The target is a phenylacetic acid degradation protein from Bacillales.

Target sequence: MVQKPGNRVESLNAFNRLLGIRVLEETPDGARAELVVRPEFFNSMEGIVHGGVVATLLDVVMGHAAAPHQDGVQQSVTAEFKVNFLRPATGERLVAASRIVKRGRRLVVATAEAYGGDGALVAVALGTYALRGEVGR

Starting nanobody, numbered sequentially along its chain: DVQLVESGGGLVQPGGSLRLSCVASGFPIDDYIMGWVRQAPGKGLEWVSEIFSAGSTDYADSVKGRFAISRDNAKNTLYLQMNRLKPEDTAVYYCARGEVRYLKFDYAGQGTQVTVSS

This is the structural model for those sequences.
């Protein structure tokens, strides 16, 4: 029997659904997400995934690490993030993983890595996420 | 040419330990998701462990706390330290590159047999 990845996390985020982003895991220390590549995601060079799609995947996975969704609703907003693109993103899937660097009262700093279909590291990111609501003040 | 060569399997008693090695050529292993999968007799492939480019690791629940994945980037070699081995760990173990957790890897070696039996 094939052993599947851990818990799947649901999101009401319509843009995540448009891109097919699935968050596979949220833990106190990080998150994991994936998407299936479609031709609509290509930049002007065939088979190369647009950097904006890669960036969105990284932003989503860092945001989920910073504040787990409650009833499908995000509990943080992106204050800033930076992406370094290391290789053209190719293949049928992209996978991203994030880790918490610093968890402050109102702001969370996270890093993330994105991988192409062959498992190659295609991008790295650093981001800051602002917590919503009374808990974060 | 991409090549993955596993070694270090063998026969071991329950409770024992083994360290598997996987020498990679044709690519730097620290630029890829790398991992281990296994196939027990009469069963399908099962994901065991993975290591990310930055060095973070993850494990299947059945091996968590007993197995440790690591790598030596200078030797371009991936390792799996297996401790407190159980009969259900008996399998052919494969080193793989790619989406190993989803069993969607683009390269794997020929495997090394691990047999845990009294």
């Amino acid at each position: 029997m094939v052993q599947k990845p851990g818990n799947r996390v649901e999101s009401l985020n319509a843009f995540n659904r448009l891109l097919g982003i699935r968050v596979l895991e949220e833990t106190p220390d990080g998150a994991r997400a994936e998407l299936v590549v479609r031709p609509e995601f290509f930049n002007s060079m065939e088979g190369i995934v647009h950097g904006g799609v890669v960036a969105t995947l990284l932003d989503v996975v860092m945001g989920h690490a910073a504040a787990p969704h409650q009833d499908g609703v995000q509990q943080s907003v992106t204050a800033e993030f930076k992406v370094n693109f290391l290789r053209p993103a190719t293949g049928e899937r992209l996978v991203a993983a994030s880790r918490i660097v610093k968890r402050g009262r109102r702001l969370v700093v996270a890093t993330a890595e994105a991988y192409g279909g062959d498992g190659a590291l295609v991008a790295v990111a650093l981001g800051t996420y602002a917590l919503r609501g009374e808990v974060g003040r | 040419d991409v090549q993955l060569v596993e070694s270090g399997g063998g026969l071991v008693q329950p409770g024992g330990s083994l360290r598997l090695s996987c020498v990679a050529s044709g690519f730097p292993i620290d630029d890829y998701i790398m991992g281990w999968v296994r196939q027990a007799p009469g069963k399908g492939l099962e994901w065991v462990s993975e290591i990310f480019s930055a060095g973070s690791t993850d494990y299947a629940d059945s091996v968590k706390g007993r197995f440790a994945i690591s790598r030596d980037n200078a030797k371009n070699t991936l390792y799996l330290q297996m401790n407190r081995l159980k009969p259900e760990d008996t399998a052919v173990y494969y080193c793989a590159r790619g989406e190993v957790r989803y069993l969607k890897f683009d390269y794997a070696g020929q495997g090394t047999q691990v047999t845990v039996s009294s």

Nothing here is measured in a lab: the structures and the effects of all edits are computed predictions.

## Design 1

What does S53N/Y102I do to the starting nanobody, the first parent sequence?

The pair is predicted to be harmful, and the parent sequence stays. Binder S53 rests against target Y115 and L121, with a backbone hydrogen bond to Y115, while binder Y102 hydrogen-bonds to target E34. The edited nanobody cannot be placed reliably on the target, so its contacts are unknown, and neither edit can be blamed alone.

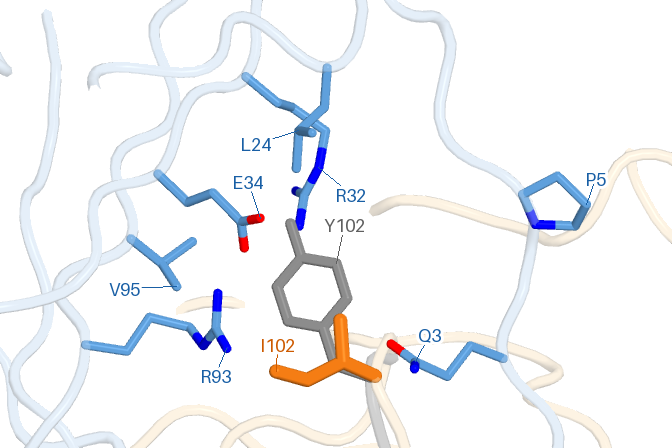
Y102I near target L24, E34 and R93, with the old side chain gray, the new one orange and target residues blue. The close-ups each come from a single predicted structure, whose polar contacts are dashed; the description keeps to bonds found in a majority of the models.

## Design 2

How does Y102E fare on its own?

It is predicted to be harmless, but is not kept. The hydrogen bond to target E34 disappears, and the glutamate only grazes target R93. That bond therefore seems to contribute little.

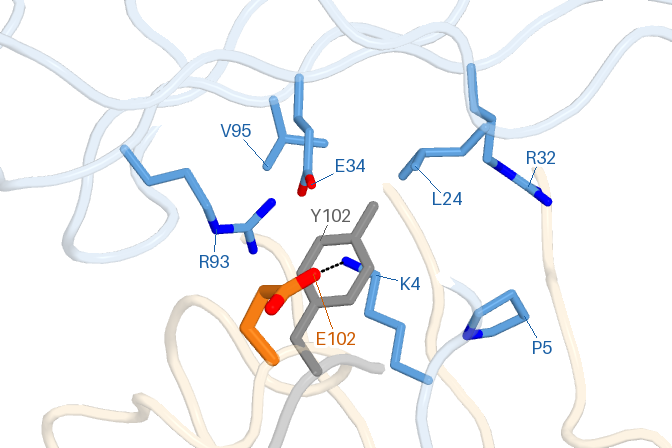
Y102E with target R32, E34 and R93.

## Design 3

What happens with the adjacent edits Y32L/I33V?

They are predicted to be very harmful and are dropped. Binder Y32 lies against target loop residues G119 and A120, while binder I33 touches target Y115 and shares a backbone hydrogen bond with G119. No dependable arrangement emerges after the edits. Smaller side chains may cover this patch less well, though their separate effects are unknown.

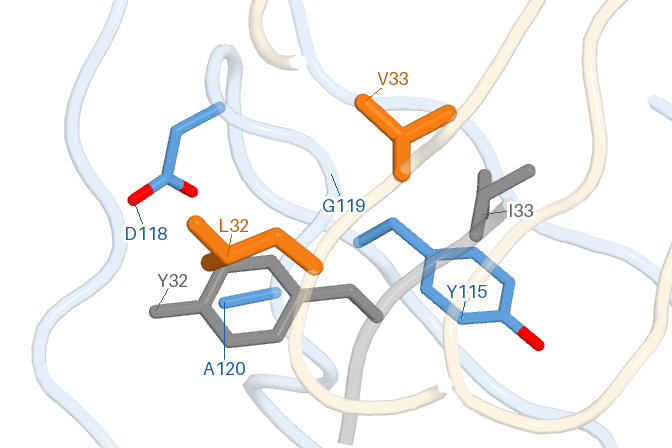
Y32L/I33V beside target Y115, G119 and A120.

## Design 4

What is the effect of D31V/F52D?

This design is predicted to be harmful and is set aside. Binder D31 forms a salt bridge with target R87, and binder F52 sits against target A97 and Y115. The edits remove a paired charge and put a new one at a largely nonpolar contact. Either could be costly, but the new placement is too uncertain to tell.

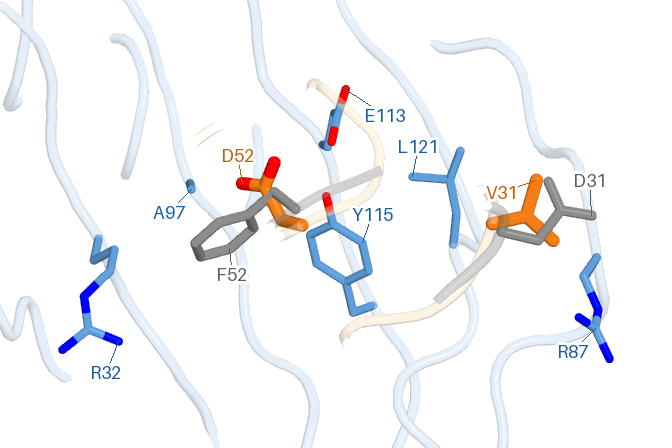
D31V/F52D with target R87, A97 and Y115.

## Design 5

Does Y102F make a difference?

The edit is predicted to be harmless, and the parent sequence is unchanged. Lacking the hydroxyl, phenylalanine gives up the hydrogen bond to target E34 and leans on target L24 and R93. Again the bond appears dispensable.

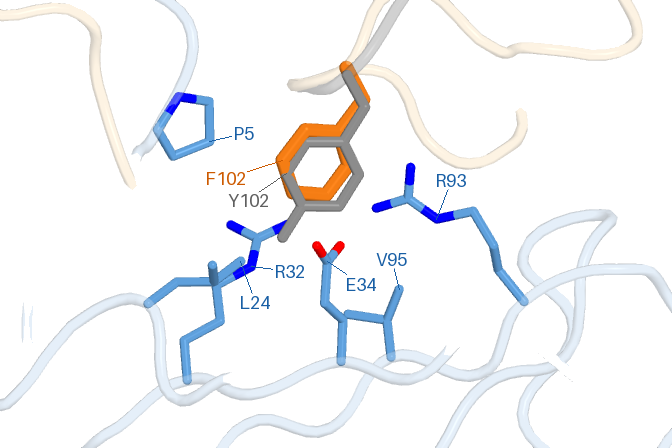
Y102F among target L24, E34 and R93.

## Design 6

What comes of S56P/Y102I?

The combination is predicted to be harmful and is not kept. Binder S56 has no consistent target contact, binder Y102 bonds to target E34, and the variant has no trustworthy placement. Proline may distort its loop by restricting the backbone. However, Y102I has now appeared in two harmful pairs, so a cost from isoleucine is also possible.

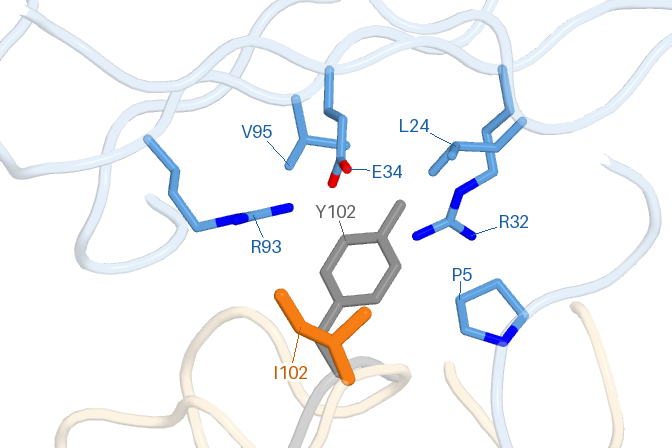
Y102I, overlaid on the earlier design's pose, near target L24, E34 and R93.

## Design 7

How does A54L compare with the parent sequence?

It is predicted to be helpful and becomes the new parent sequence. Alanine touches only target E113, whereas leucine also reaches V124, both on target strands. The longer hydrophobic side chain probably fills spare room there.

Elsewhere, binder D58 trades its proximity to the like-charged target E25 for a salt bridge with target R32. Two hydrogen bonds are lost, from binder I33 to target G119 and from binder Y102 to target E34.

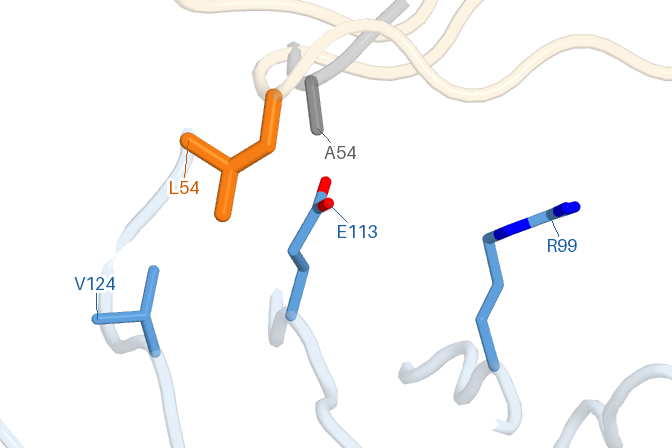
A54L with target R99, E113 and V124.

## Design 8

What follows from S53L/S56Y?

These edits are predicted to be very harmful and are discarded. Binder S53 nestles against target Y115 and L121, with backbone hydrogen bonds to E113 and Y115, and binder S56 now touches target R99. Both replacements are much bulkier and may crowd the interface, although no reliable structure is available to show it.

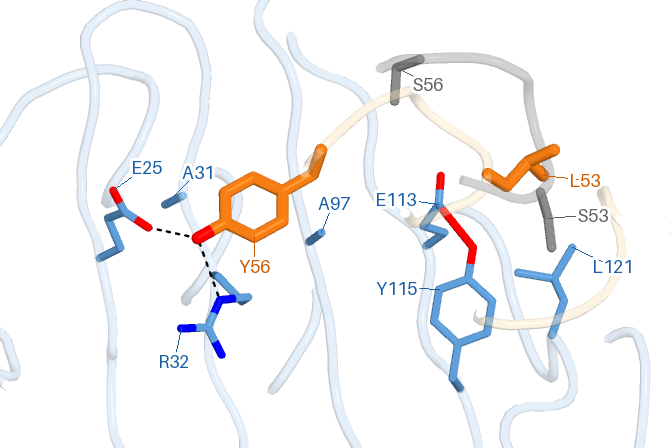
S53L/S56Y near target E113, Y115 and L121.

## Design 9

How does F52L/K104R turn out?

The pair is predicted to be helpful, and both edits join A54L in the parent sequence. Binder F52 contacts target R32, A97 and Y115, of which leucine keeps only Y115. Binder R104 adds packing against target R93 while remaining, like the lysine, close to that positive charge.

Binder I33 regains its backbone bond to target G119, but salt bridges from binder D58 to target R32 and from binder E99 to target R93 disappear. These mixed changes do not clearly explain the gain, and neither edit is tested alone.

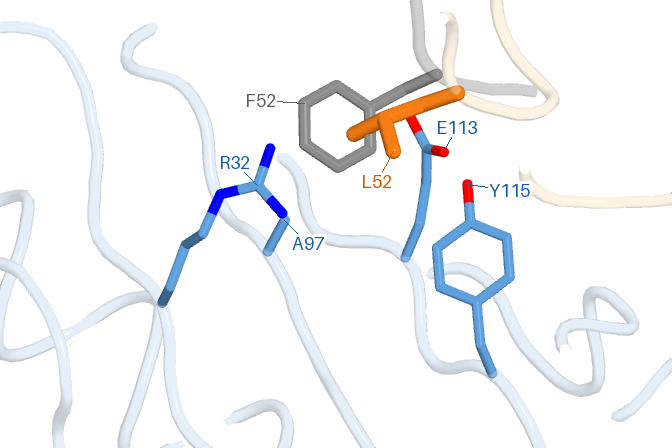
F52L with target R32, A97 and Y115.

## Design 10

What does L54H/R101M do?

It is predicted to be harmful, so the parent sequence stands. Binder L54 lies against target E113 and L121, while histidine hydrogen-bonds to target R99 and E113. Methionine at binder position 101 touches target K4 and R32 but loses arginine's salt bridge to target E25, which the negative binder D58 now approaches. The new hydrogen bonds may not repay the lost charge pairing and nonpolar contact.

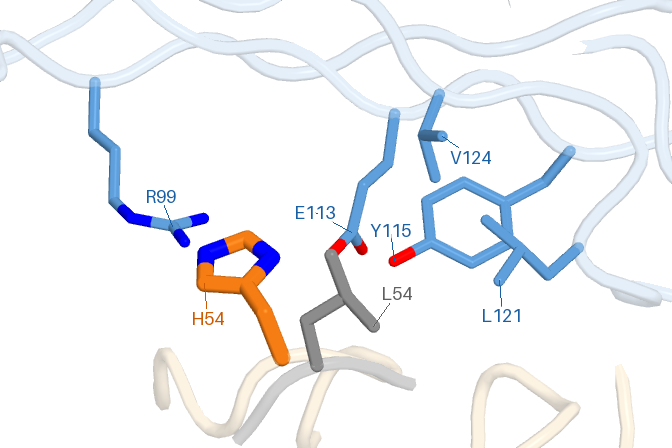
L54H among target R99, E113 and L121.

## Design 11

Where does R101K/Y102V leave the nanobody?

Together the edits are predicted to be harmless, and they are not carried forward. Lysine preserves the salt bridge to target E25, suggesting that either positive side chain can serve. Valine loses tyrosine's contact with target L24 and makes no lasting replacement, at little apparent cost.

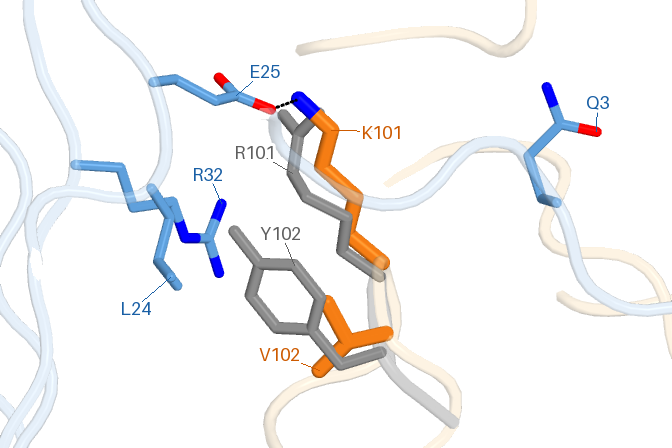
R101K/Y102V near target L24, E25 and R32.

## Design 12

What is the result of L54W/R101Y?

The design is predicted to be very harmful and is dropped. Tryptophan keeps leucine's contact with target E113 but leaves L121 for target R99, T111 and A112. Tyrosine loses the salt bridge to target E25 and merely brushes the target's first residues. The whole nanobody shifts, perhaps because the large ring needs room, because a charged anchor is gone, or both.

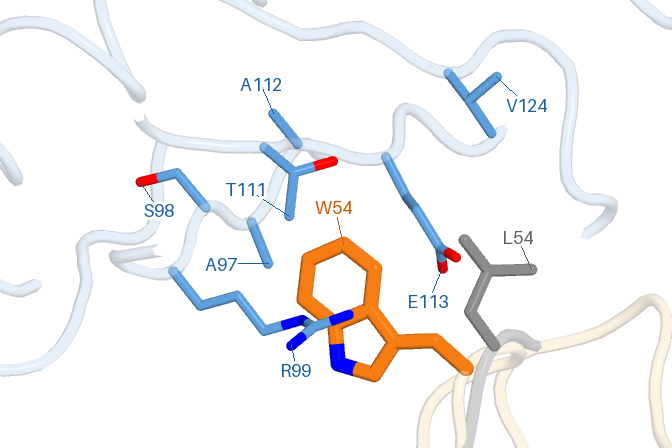
L54W with target R99, T111, A112 and E113.

## Design 13

How does Y32V/L54N fare?

This pair is predicted to be very harmful, and neither edit is kept. Binder Y32 spans target D118, G119 and A120, and binder L54 meets target E113 and L121. Valine offers less surface and asparagine is polar, so both patches may suffer. The variant's position is too uncertain to confirm either explanation.

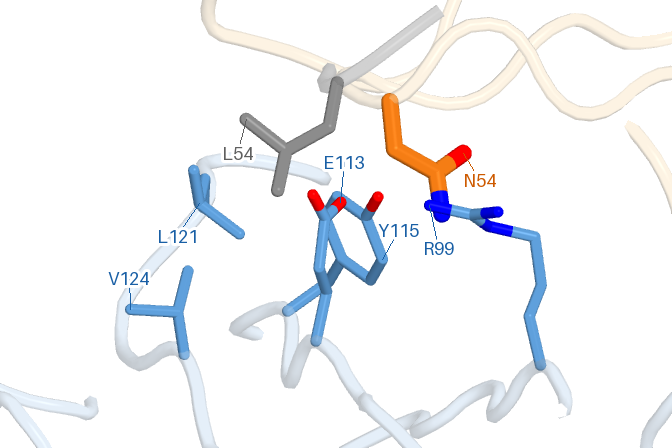
L54N near target E113, L121 and V124.

## Design 14

What about Y32W alone?

It is predicted to be harmless, leaving the parent sequence as it is. Tryptophan covers the same target loop residues as tyrosine: D118, G119 and A120. Binder L54 gains a backbone hydrogen bond to target E113, and binder E99 a salt bridge to target R93, without a net benefit. Either large aromatic ring seems to suit this loop.

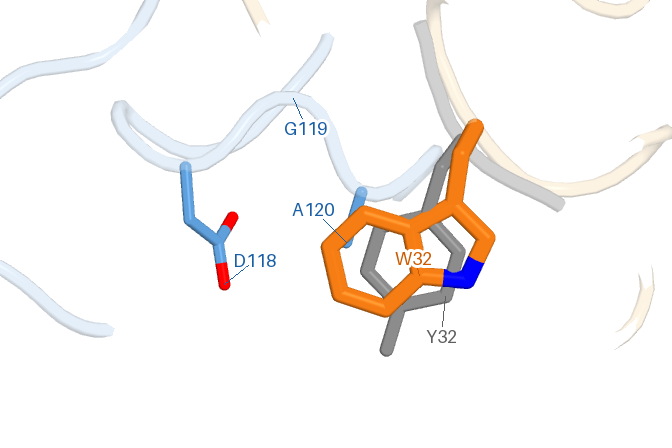
Y32W beside target D118, G119 and A120.

## Design 15

What changes with S53A/E99L?

The edits are predicted to be helpful and enter the parent sequence. Alanine retains serine's backbone bond to target Y115 and its packing against Y115 and L121, so the hydroxyl appears unnecessary. Leucine keeps glutamate's contact with target V95 while removing a negative charge near target E34. Relief of that repulsion is a plausible cause, though the edits are not separated.

Nearby, binder Y102 gains contact with target V95, and binder L103 loses touch with target V2.

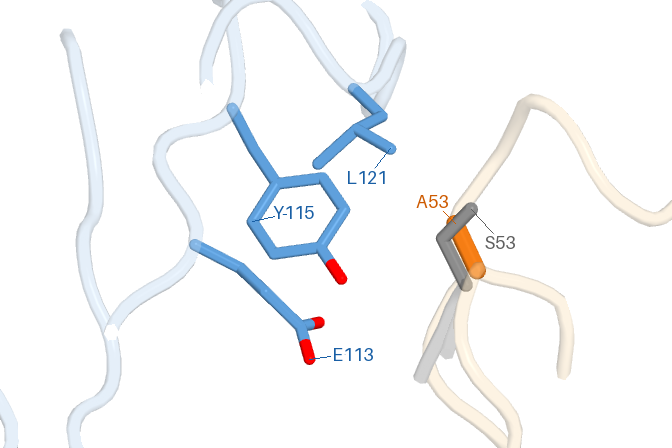
S53A with target E113, Y115 and L121.

## Design 16

What effect does Y102S/D106A have?

It is predicted to be helpful, and both edits are kept. Binder Y102 rests on target L24 and V95, and binder D106 sits near the similarly negative target D118. Neither replacement makes a consistent contact, while binder L99 gains packing against target R93. Reduced repulsion or extra room for that leucine may explain the gain, but neither edit can take sole credit.

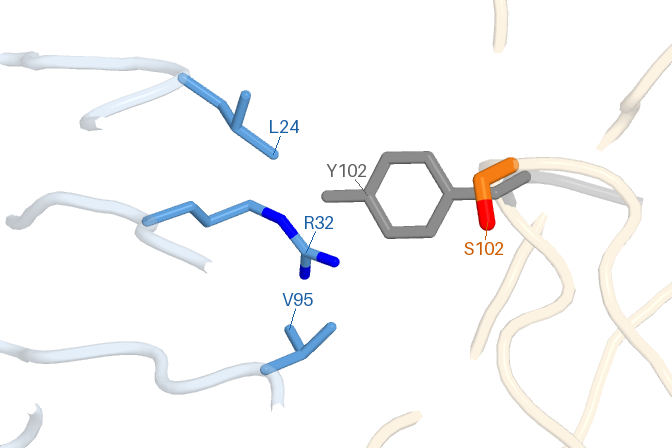
Y102S near target L24, R32 and V95.

## What this target wants

Design 16 is the best overall. It carries F52L/S53A/A54L/E99L/Y102S/K104R/D106A and is predicted to be far better than the start, with a confidently modelled interface.

Its sequence: DVQLVESGGGLVQPGGSLRLSCVASGFPIDDYIMGWVRQAPGKGLEWVSEILALGSTDYADSVKGRFAISRDNAKNTLYLQMNRLKPEDTAVYYCARGLVRSLRFAYAGQGTQVTVSS

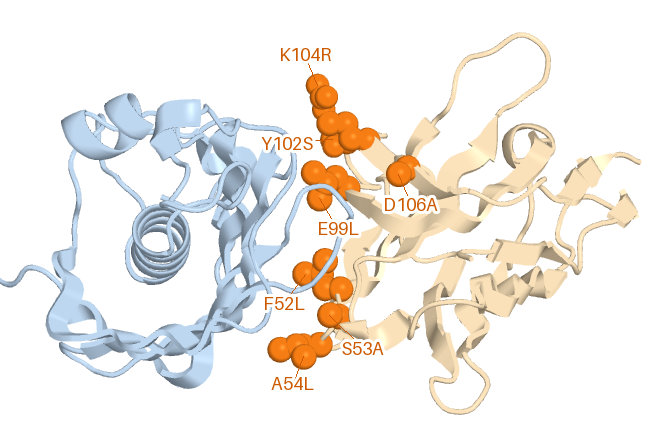
The whole final complex, with the target pale blue, the binder pale orange and side chains that differ from the start shown as orange spheres.

The predictions favor a binder that fits closely around the target stretch from Y115 to L121. Binder D31 and I33 form backbone hydrogen bonds with target L121 and G119, respectively, and a large aromatic side chain at binder position 32 covers the loop. Leucine, alanine and leucine at binder positions 52 to 54 supply packing against target E113, Y115 and L121. Of the retained edits, only A54L is shown to help on its own.

Around this core, the predictions favor complementary charges: binder D31 with target R87, binder E50 with target R32, and arginine or lysine at binder position 101 with target E25. They also favor uncharged residues at binder positions 99 and 106, where acids would lie near target E34 and D118. Some like charges are tolerated, since binder R104 remains beside target R93. Binder position 102 accepts varied side chains and needs no contact, though isoleucine appears only in harmful pairs.

On the binder, the predictions argue against shrinking positions 32 and 33, enlarging 53, placing proline or tyrosine at 56, adding an acid at 52, using polar or very large residues at 54, and removing the charges at 31 and 101. Each of these cautions comes from paired edits, so the individual costs remain uncertain.